The surface we are looking at belongs to a thioredoxin domain-containing protein from Gammaproteobacteria. It takes in the target's last helix, a pair of strands with the loop between them, and the end of a helix near the start of the chain. A 90-residue minibinder lies across it, using its helices 1 and 4.

Here is the target: MQDITSLEMLENLKREEDALLVLFGGRACNVCHSIKPKLIELIEAQYPKIKMVYVDCHDVTDVCAQEGVFTLPTLQIFFTGQRFIEEVRSFSLQKVMQEIERPYQLLFEG

And here is the starting binder: MSRTYRQIFARLLRIYRALERGDYRLAEEYFQQLIDDAYEEGNHDLYQIFLAARARLNAARRNGGSSEERIAVAEELVRRVRRRRRRRRD

A model of the two together, with the target as the first chain:
């Protein structure tokens, strides 16, 4: 999972990547650290064409502020730059995996 | 993916989401955008594909087709556009 270091980097990825997952977290967020490895495992197994990036809101506070992320963890998933998923604080990874199946198939598998 | 096809697929996904919600007015707006852009660019193949898909959706709506049948129109449209992209790239 690639670390985001600036708003420009994130905006470029949204523009360039066909499918992008953004996990917003922080060093002091224990829930974020628990979710991150599970998310990587599930996405790599089921949706390998999704690019995954991580935003540490303590390191790059301006990115989180600009994206309107004030509660951690926050998960966003974009297809063709359009946000399909936004889950905040407490969410089911299984439900997210189910919800992105159709847009992923439409874009990559037909 | 080329920038032009990325924009097309973004609108196709918006049509899919609109149809999933039953928002046929919004879906028609996105269809019209695709049709207009294909016409202005002189892309006769995509223009015909988009017109045919809109006609199929309108027929399904008139005949009282299920929401799954209407969504299937969007899914088939995405598949046809993907095949066109692959042919042009090759």

All the structures and effects I describe come from a model that predicts structures, and real binding may differ. Each round makes substitutions in the binder and compares the result with the best design so far, which I call the reference.

## Round 1: E68R

We begin with E68R, a charge reversal on helix 4, where the glutamate has no lasting contact with the target. The predicted outcome is an essentially unchanged complex. The arginine finds no partner either, so we keep the starting design.

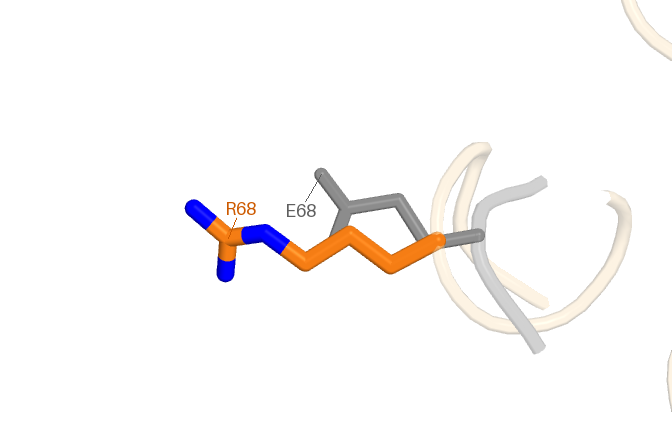
E68R, with the old side chain gray and the new one orange; target residues, blue in these close-ups, are too distant to appear. Only one of the repeated predictions is pictured each time, with dashes for its possible hydrogen bonds; the text counts only contacts that most of the models share.

## Round 2: A10H

On helix 1, A10 only grazes the target's T80 and Q82. If we make A10H, binding is predicted to be better.

The histidine hydrogen-bonds to target T80, including its backbone, and packs against Q82, to which its own backbone also bonds. It probably supplies the reach and polar atoms that alanine lacks. This becomes the reference.

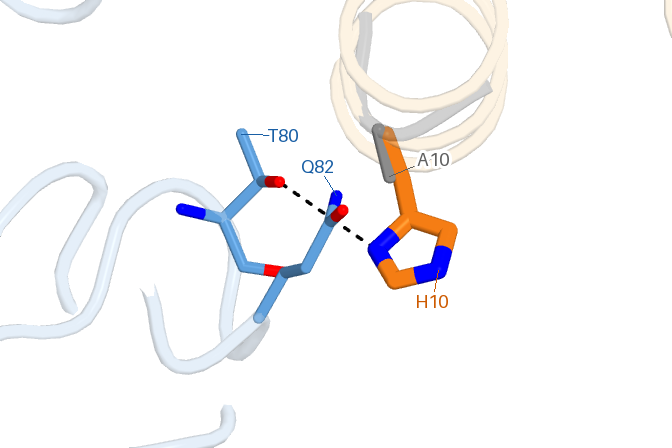
A10H beside the target's T80 and Q82.

## Round 3: Q48E

Q48E puts a negative charge on helix 3, at a glutamine that makes no steady target contact. If I had to sum up the prediction in a word, it would be neutral. The glutamate also stays clear of the target, and although binder R79 loses touch with target G110, there is no evident cost. The reference stands.

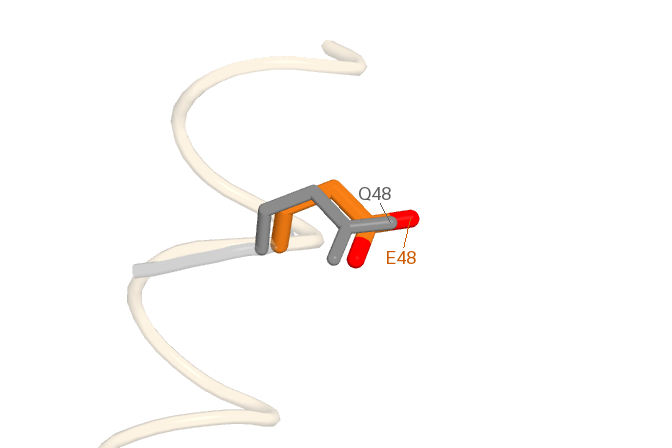
Q48E, with no target residue near enough to draw.

## Round 4: F9M, Y16W and V78I

These substitutions face the target's last helix. On helix 1, F9 rests on L107 and Y16 on L106, which V78 also touches from helix 4. Of the two, reference and variant, the better predicted binder is the variant, by a wide margin.

M9 and I78 keep the same partners, while W16 spreads across target F84, R102 and L106. The larger ring plausibly buries more hydrophobic surface, but this round cannot divide up the credit. We carry all three forward.

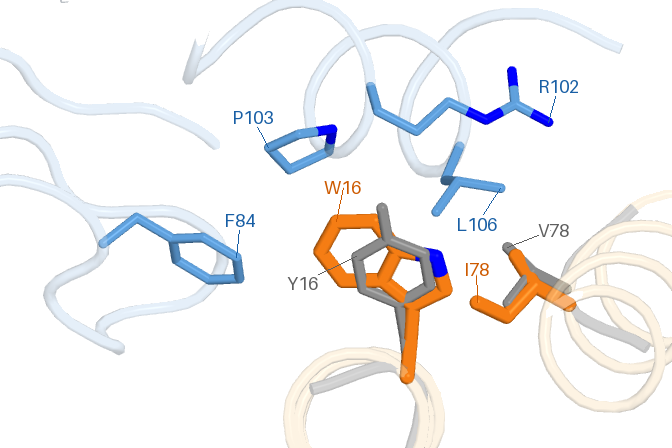
Y16W and V78I with the target's F84, R102, P103 and L106.

## Round 5: E75I

E75, on helix 4, forms a salt bridge with target R102 and packs against L106. According to the model, E75I leaves binding about where it was.

Isoleucine keeps the L106 contact and gives up the bridge. Perhaps that charge pair is worth little in competition with water, or the more hydrophobic side chain compensates. We keep E75.

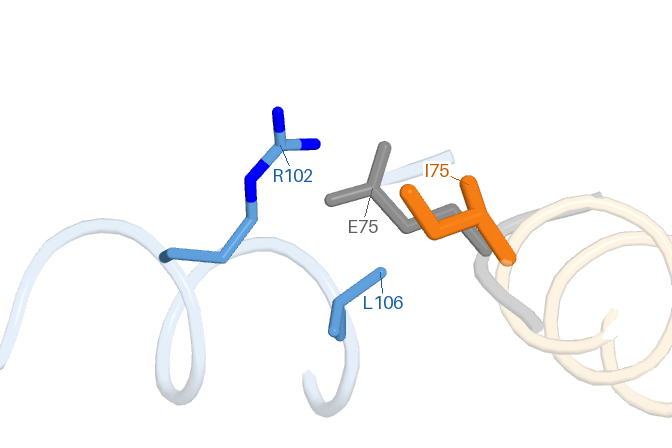
E75I next to the target's R102 and L106.

## Round 6: R79F

A turn further along helix 4, R79 holds its positive charge near that of target R102. If the binder undergoes R79F, the complex is expected to form more readily.

The phenylalanine lies against target L106 and G110. Elsewhere, binder L13 picks up L107 and binder R82 picks up F108. The likely explanation is that a repulsion has given way to hydrophobic packing. This is our new reference.

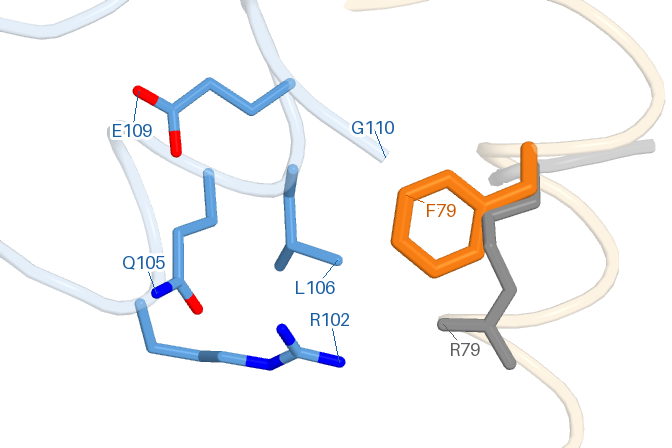
R79F with the target's R102, Q105, L106, E109 and G110.

## Round 7: H10Y

Now we take H10, hydrogen-bonded to target T80 and Q82, and make it tyrosine. The predicted outcome of H10Y is a greatly destabilized complex.

Tyrosine merely leans on T80, with those hydrogen bonds gone, and binder M9 loses target L107. With alanine and tyrosine both behind histidine, I infer that this site rewards well-placed polar atoms more than bulk. H10 stays.

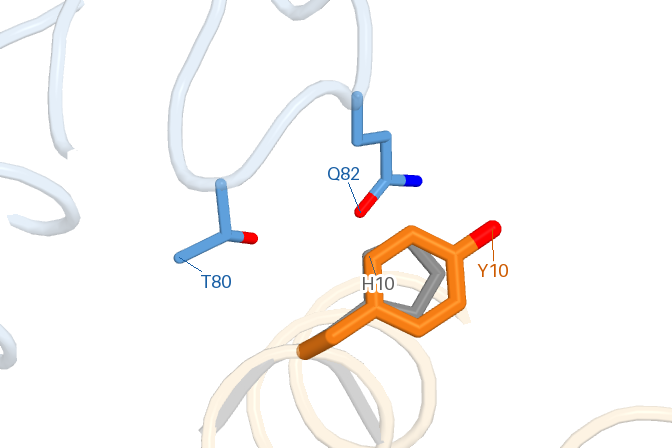
H10Y beside the target's T80 and Q82.

## Round 8: E28L

E28 sits on helix 2 and has no regular partner on the target. If E28L is made, predicted binding is comparable. The leucine is no more engaged, so its hydrophobicity presumably has nothing to act on, and we leave it behind.

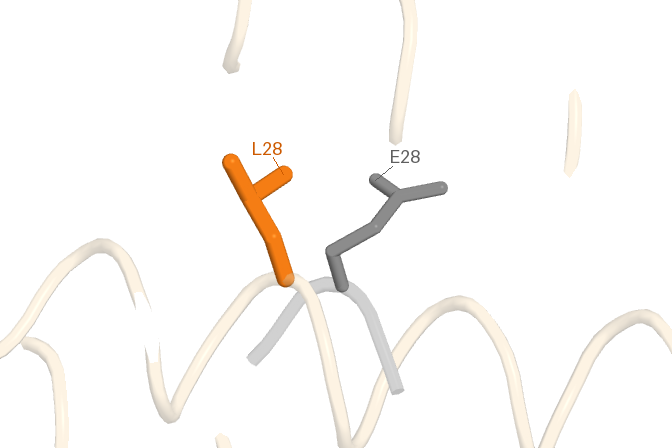
E28L, with no target residue within drawing range.

## Round 9: M1W

At the binder's N-terminus, M1 lies in a loop and touches target D18. My one-word summary of the forecast for M1W is neutral.

Yet tryptophan hydrogen-bonds to D18 and packs on D18, L107 and F108. Meanwhile, binder R6 trades its backbone bond with target T80 for one with E16. That rearrangement, or the cost of pinning down a chain end, may cancel the gain. We retain methionine.

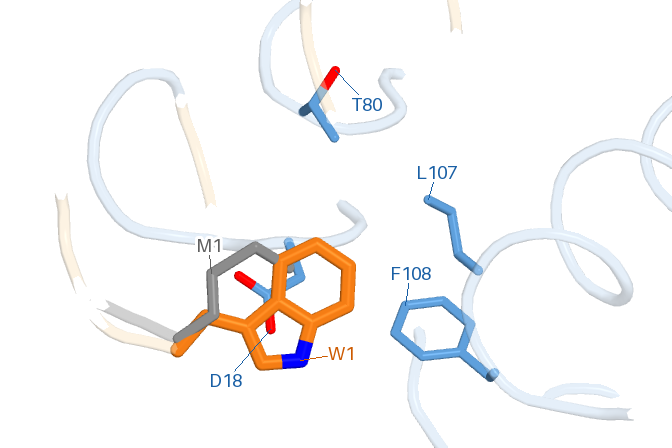
M1W with the target's D18, T80, L107 and F108.

## Round 10: R6E, L13D and E75L

R6, on helix 1, bonds to the backbone of target K14, R15, E17 and T80 and forms a salt bridge with D18. L13 packs against F84, L106 and L107, and E75 pairs with R102. Between the reference and the variant with R6E, L13D and E75L, the prediction strongly favors the reference.

The model cannot place this variant reliably. I suspect the acid facing D18 and the charge pushed into a hydrophobic patch, since E75 has already tolerated isoleucine, but neither is tested alone. None is kept.

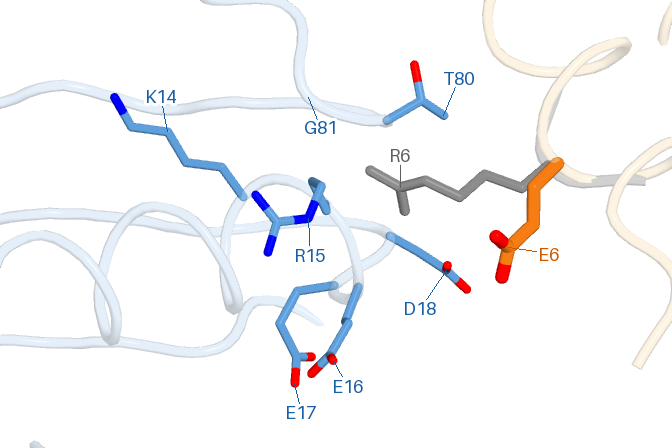
R6E, laid onto the earlier design's pose, with the target's K14 to D18, T80 and G81.

## Round 11: M9W, R61H and F79Y

Here M9 touches target L107, R61 on helix 3 has no steady contact, and binder F79 covers target L106 and G110. According to the model, M9W, R61H and F79Y together decrease binding sharply.

W9 still meets L107 and H61 stays unengaged, but Y79 loses L106 and only brushes G110. Binder R14 also lets go of target Q82, and binder R82 loses its bond to the L106 backbone. The added bulk or hydroxyl may disturb the fit, though we cannot single out a cause. The reference holds.

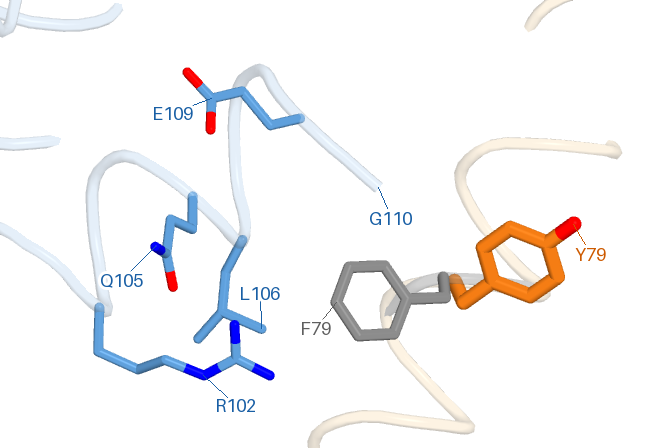
F79Y with the target's R102, Q105, L106, E109 and G110.

## Round 12: R17Y

Binder R17, on helix 1, hydrogen-bonds to the backbone of target R83 and lies against F84. With R17Y, the complex is predicted to form much less readily.

Tyrosine keeps F84 but loses the hydrogen bond. Binder R6 also loses its bond to the T80 backbone, and H10 its bond to Q82. Arginine's long reach to the target's strand may help hold the whole helix in position. We keep it.

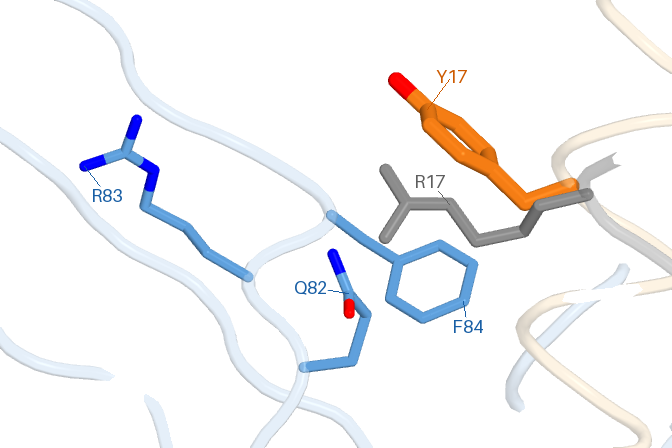
R17Y against the target's Q82, R83 and F84.

## Round 13: W16Y

W16 now spans target F84, R102, P103 and L106, and W16Y restores the starting residue. The expected outcome is a less stable complex.

Tyrosine holds R102 and L106 but misses F84 and P103, apparently too small to bridge strand and helix. This isolates a contribution from tryptophan and suggests it supplied at least part of the gain in round 4. W16 remains.

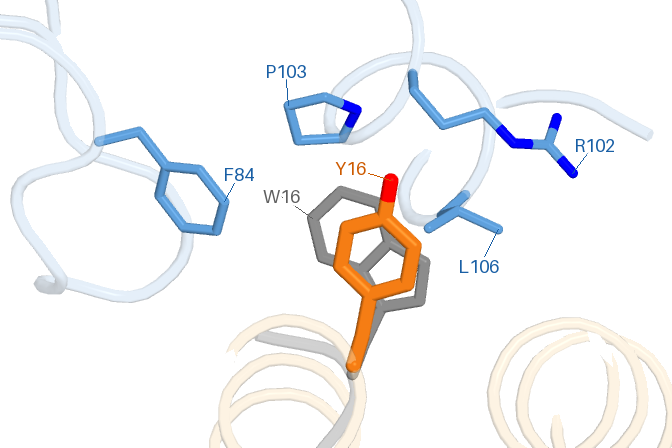
W16Y with the target's F84, R102, P103 and L106.

## Round 14: R14S, R17G and F79D

Binder R14 packs on target Q82, binder R17 engages R83 and F84, and binder F79 rests on L106 and G110. If we make R14S, R17G and F79D, binding is likely to be far poorer in the model.

Serine gains a hydrogen bond to Q82, but G17 and D79 have no steady contacts, and R6 and H10 lose the same bonds as in round 12. Stripping contacts from both helices probably outweighs the serine's bond, and glycine may loosen helix 1 too. We discard the variant.

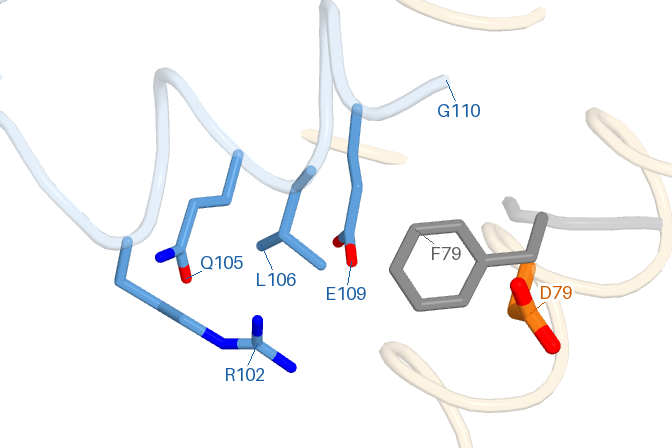
F79D with the target's R102, Q105, L106, E109 and G110.

## Round 15: R17P

R17P puts proline in place of the arginine that reaches target R83 and F84. In a word, the prediction is worse, and greatly so.

No trustworthy bound arrangement emerges. Proline cannot donate arginine's hydrogen bond and tends to kink helices, and both may matter here. The reference is unchanged.

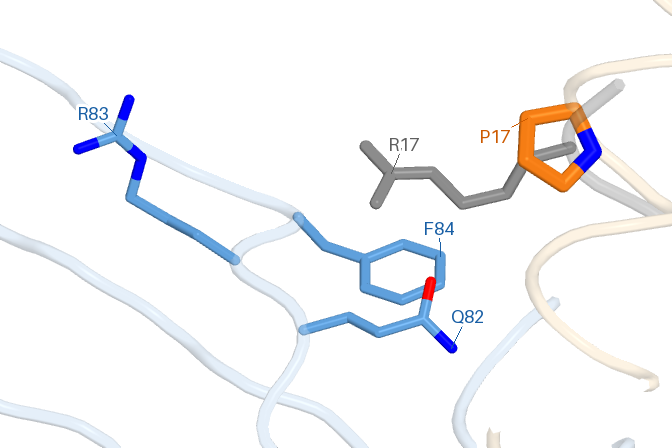
R17P, laid onto the earlier design's pose, near the target's Q82, R83 and F84.

## Round 16: L13M, R17I and E75M

L13 sits against target F84, L106 and L107, binder R17 bonds to the R83 backbone, and E75 bridges to R102. Set the variant with L13M, R17I and E75M beside the reference, and the reference is by far the better predicted binder.

The model settles on no convincing placement. Losing R17 fits the earlier setbacks, though the methionines may share the blame. We keep none of these.

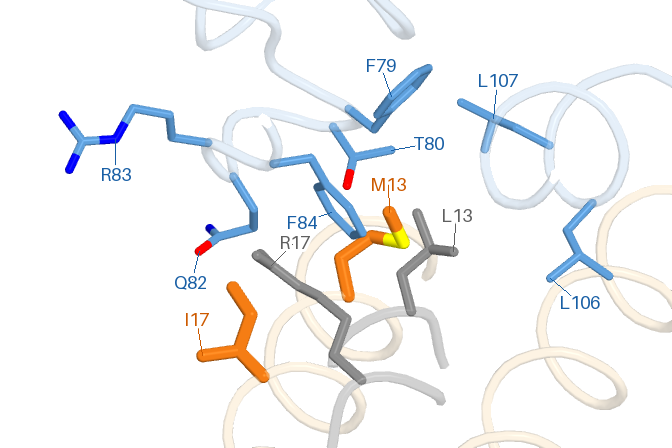
L13M and R17I with the target's F79, T80, Q82, R83, F84, L106 and L107.

## What the target wants

The best design is the reference from round 6, carrying F9M, A10H, Y16W, V78I and R79F. Its interface is modelled with confidence, and its predicted binding is far better than at the start.

Here is its sequence: MSRTYRQIMHRLLRIWRALERGDYRLAEEYFQQLIDDAYEEGNHDLYQIFLAARARLNAARRNGGSSEERIAVAEELIFRVRRRRRRRRD

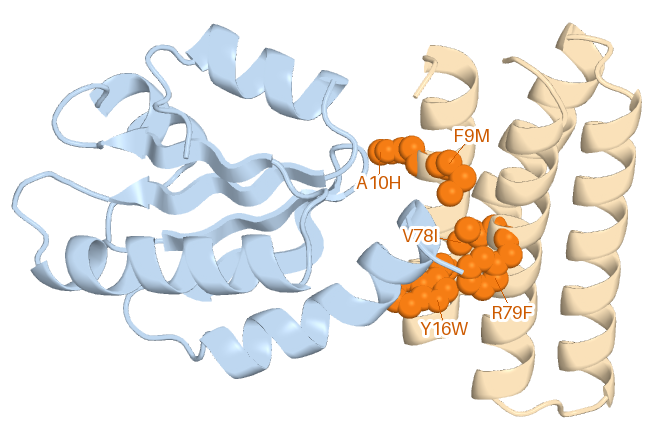
The final complex, target pale blue and binder pale orange, with side chains that differ from the start as orange spheres.

The predictions favor hydrophobic cover over the target's F84, L106 and L107. That means tryptophan at binder position 16 and phenylalanine at 79, supported by M9, L13 and I78, whose individual worth is untested.

Around that patch, they favor side chains that hydrogen-bond to the target's backbone: histidine at binder position 10 for T80, and arginine at 17 for R83. Binder R6 and R82 do similar work at the edges, though neither is varied alone.

They argue against tyrosine at position 10, any of the replacements tried at 17, a smaller ring at 16 and, more tentatively, positive charge at 79 or acids at 6 and 13. The salt bridge at 75 looks optional, and neither a larger N-terminal residue nor the substitutions away from the interface bring a predicted gain.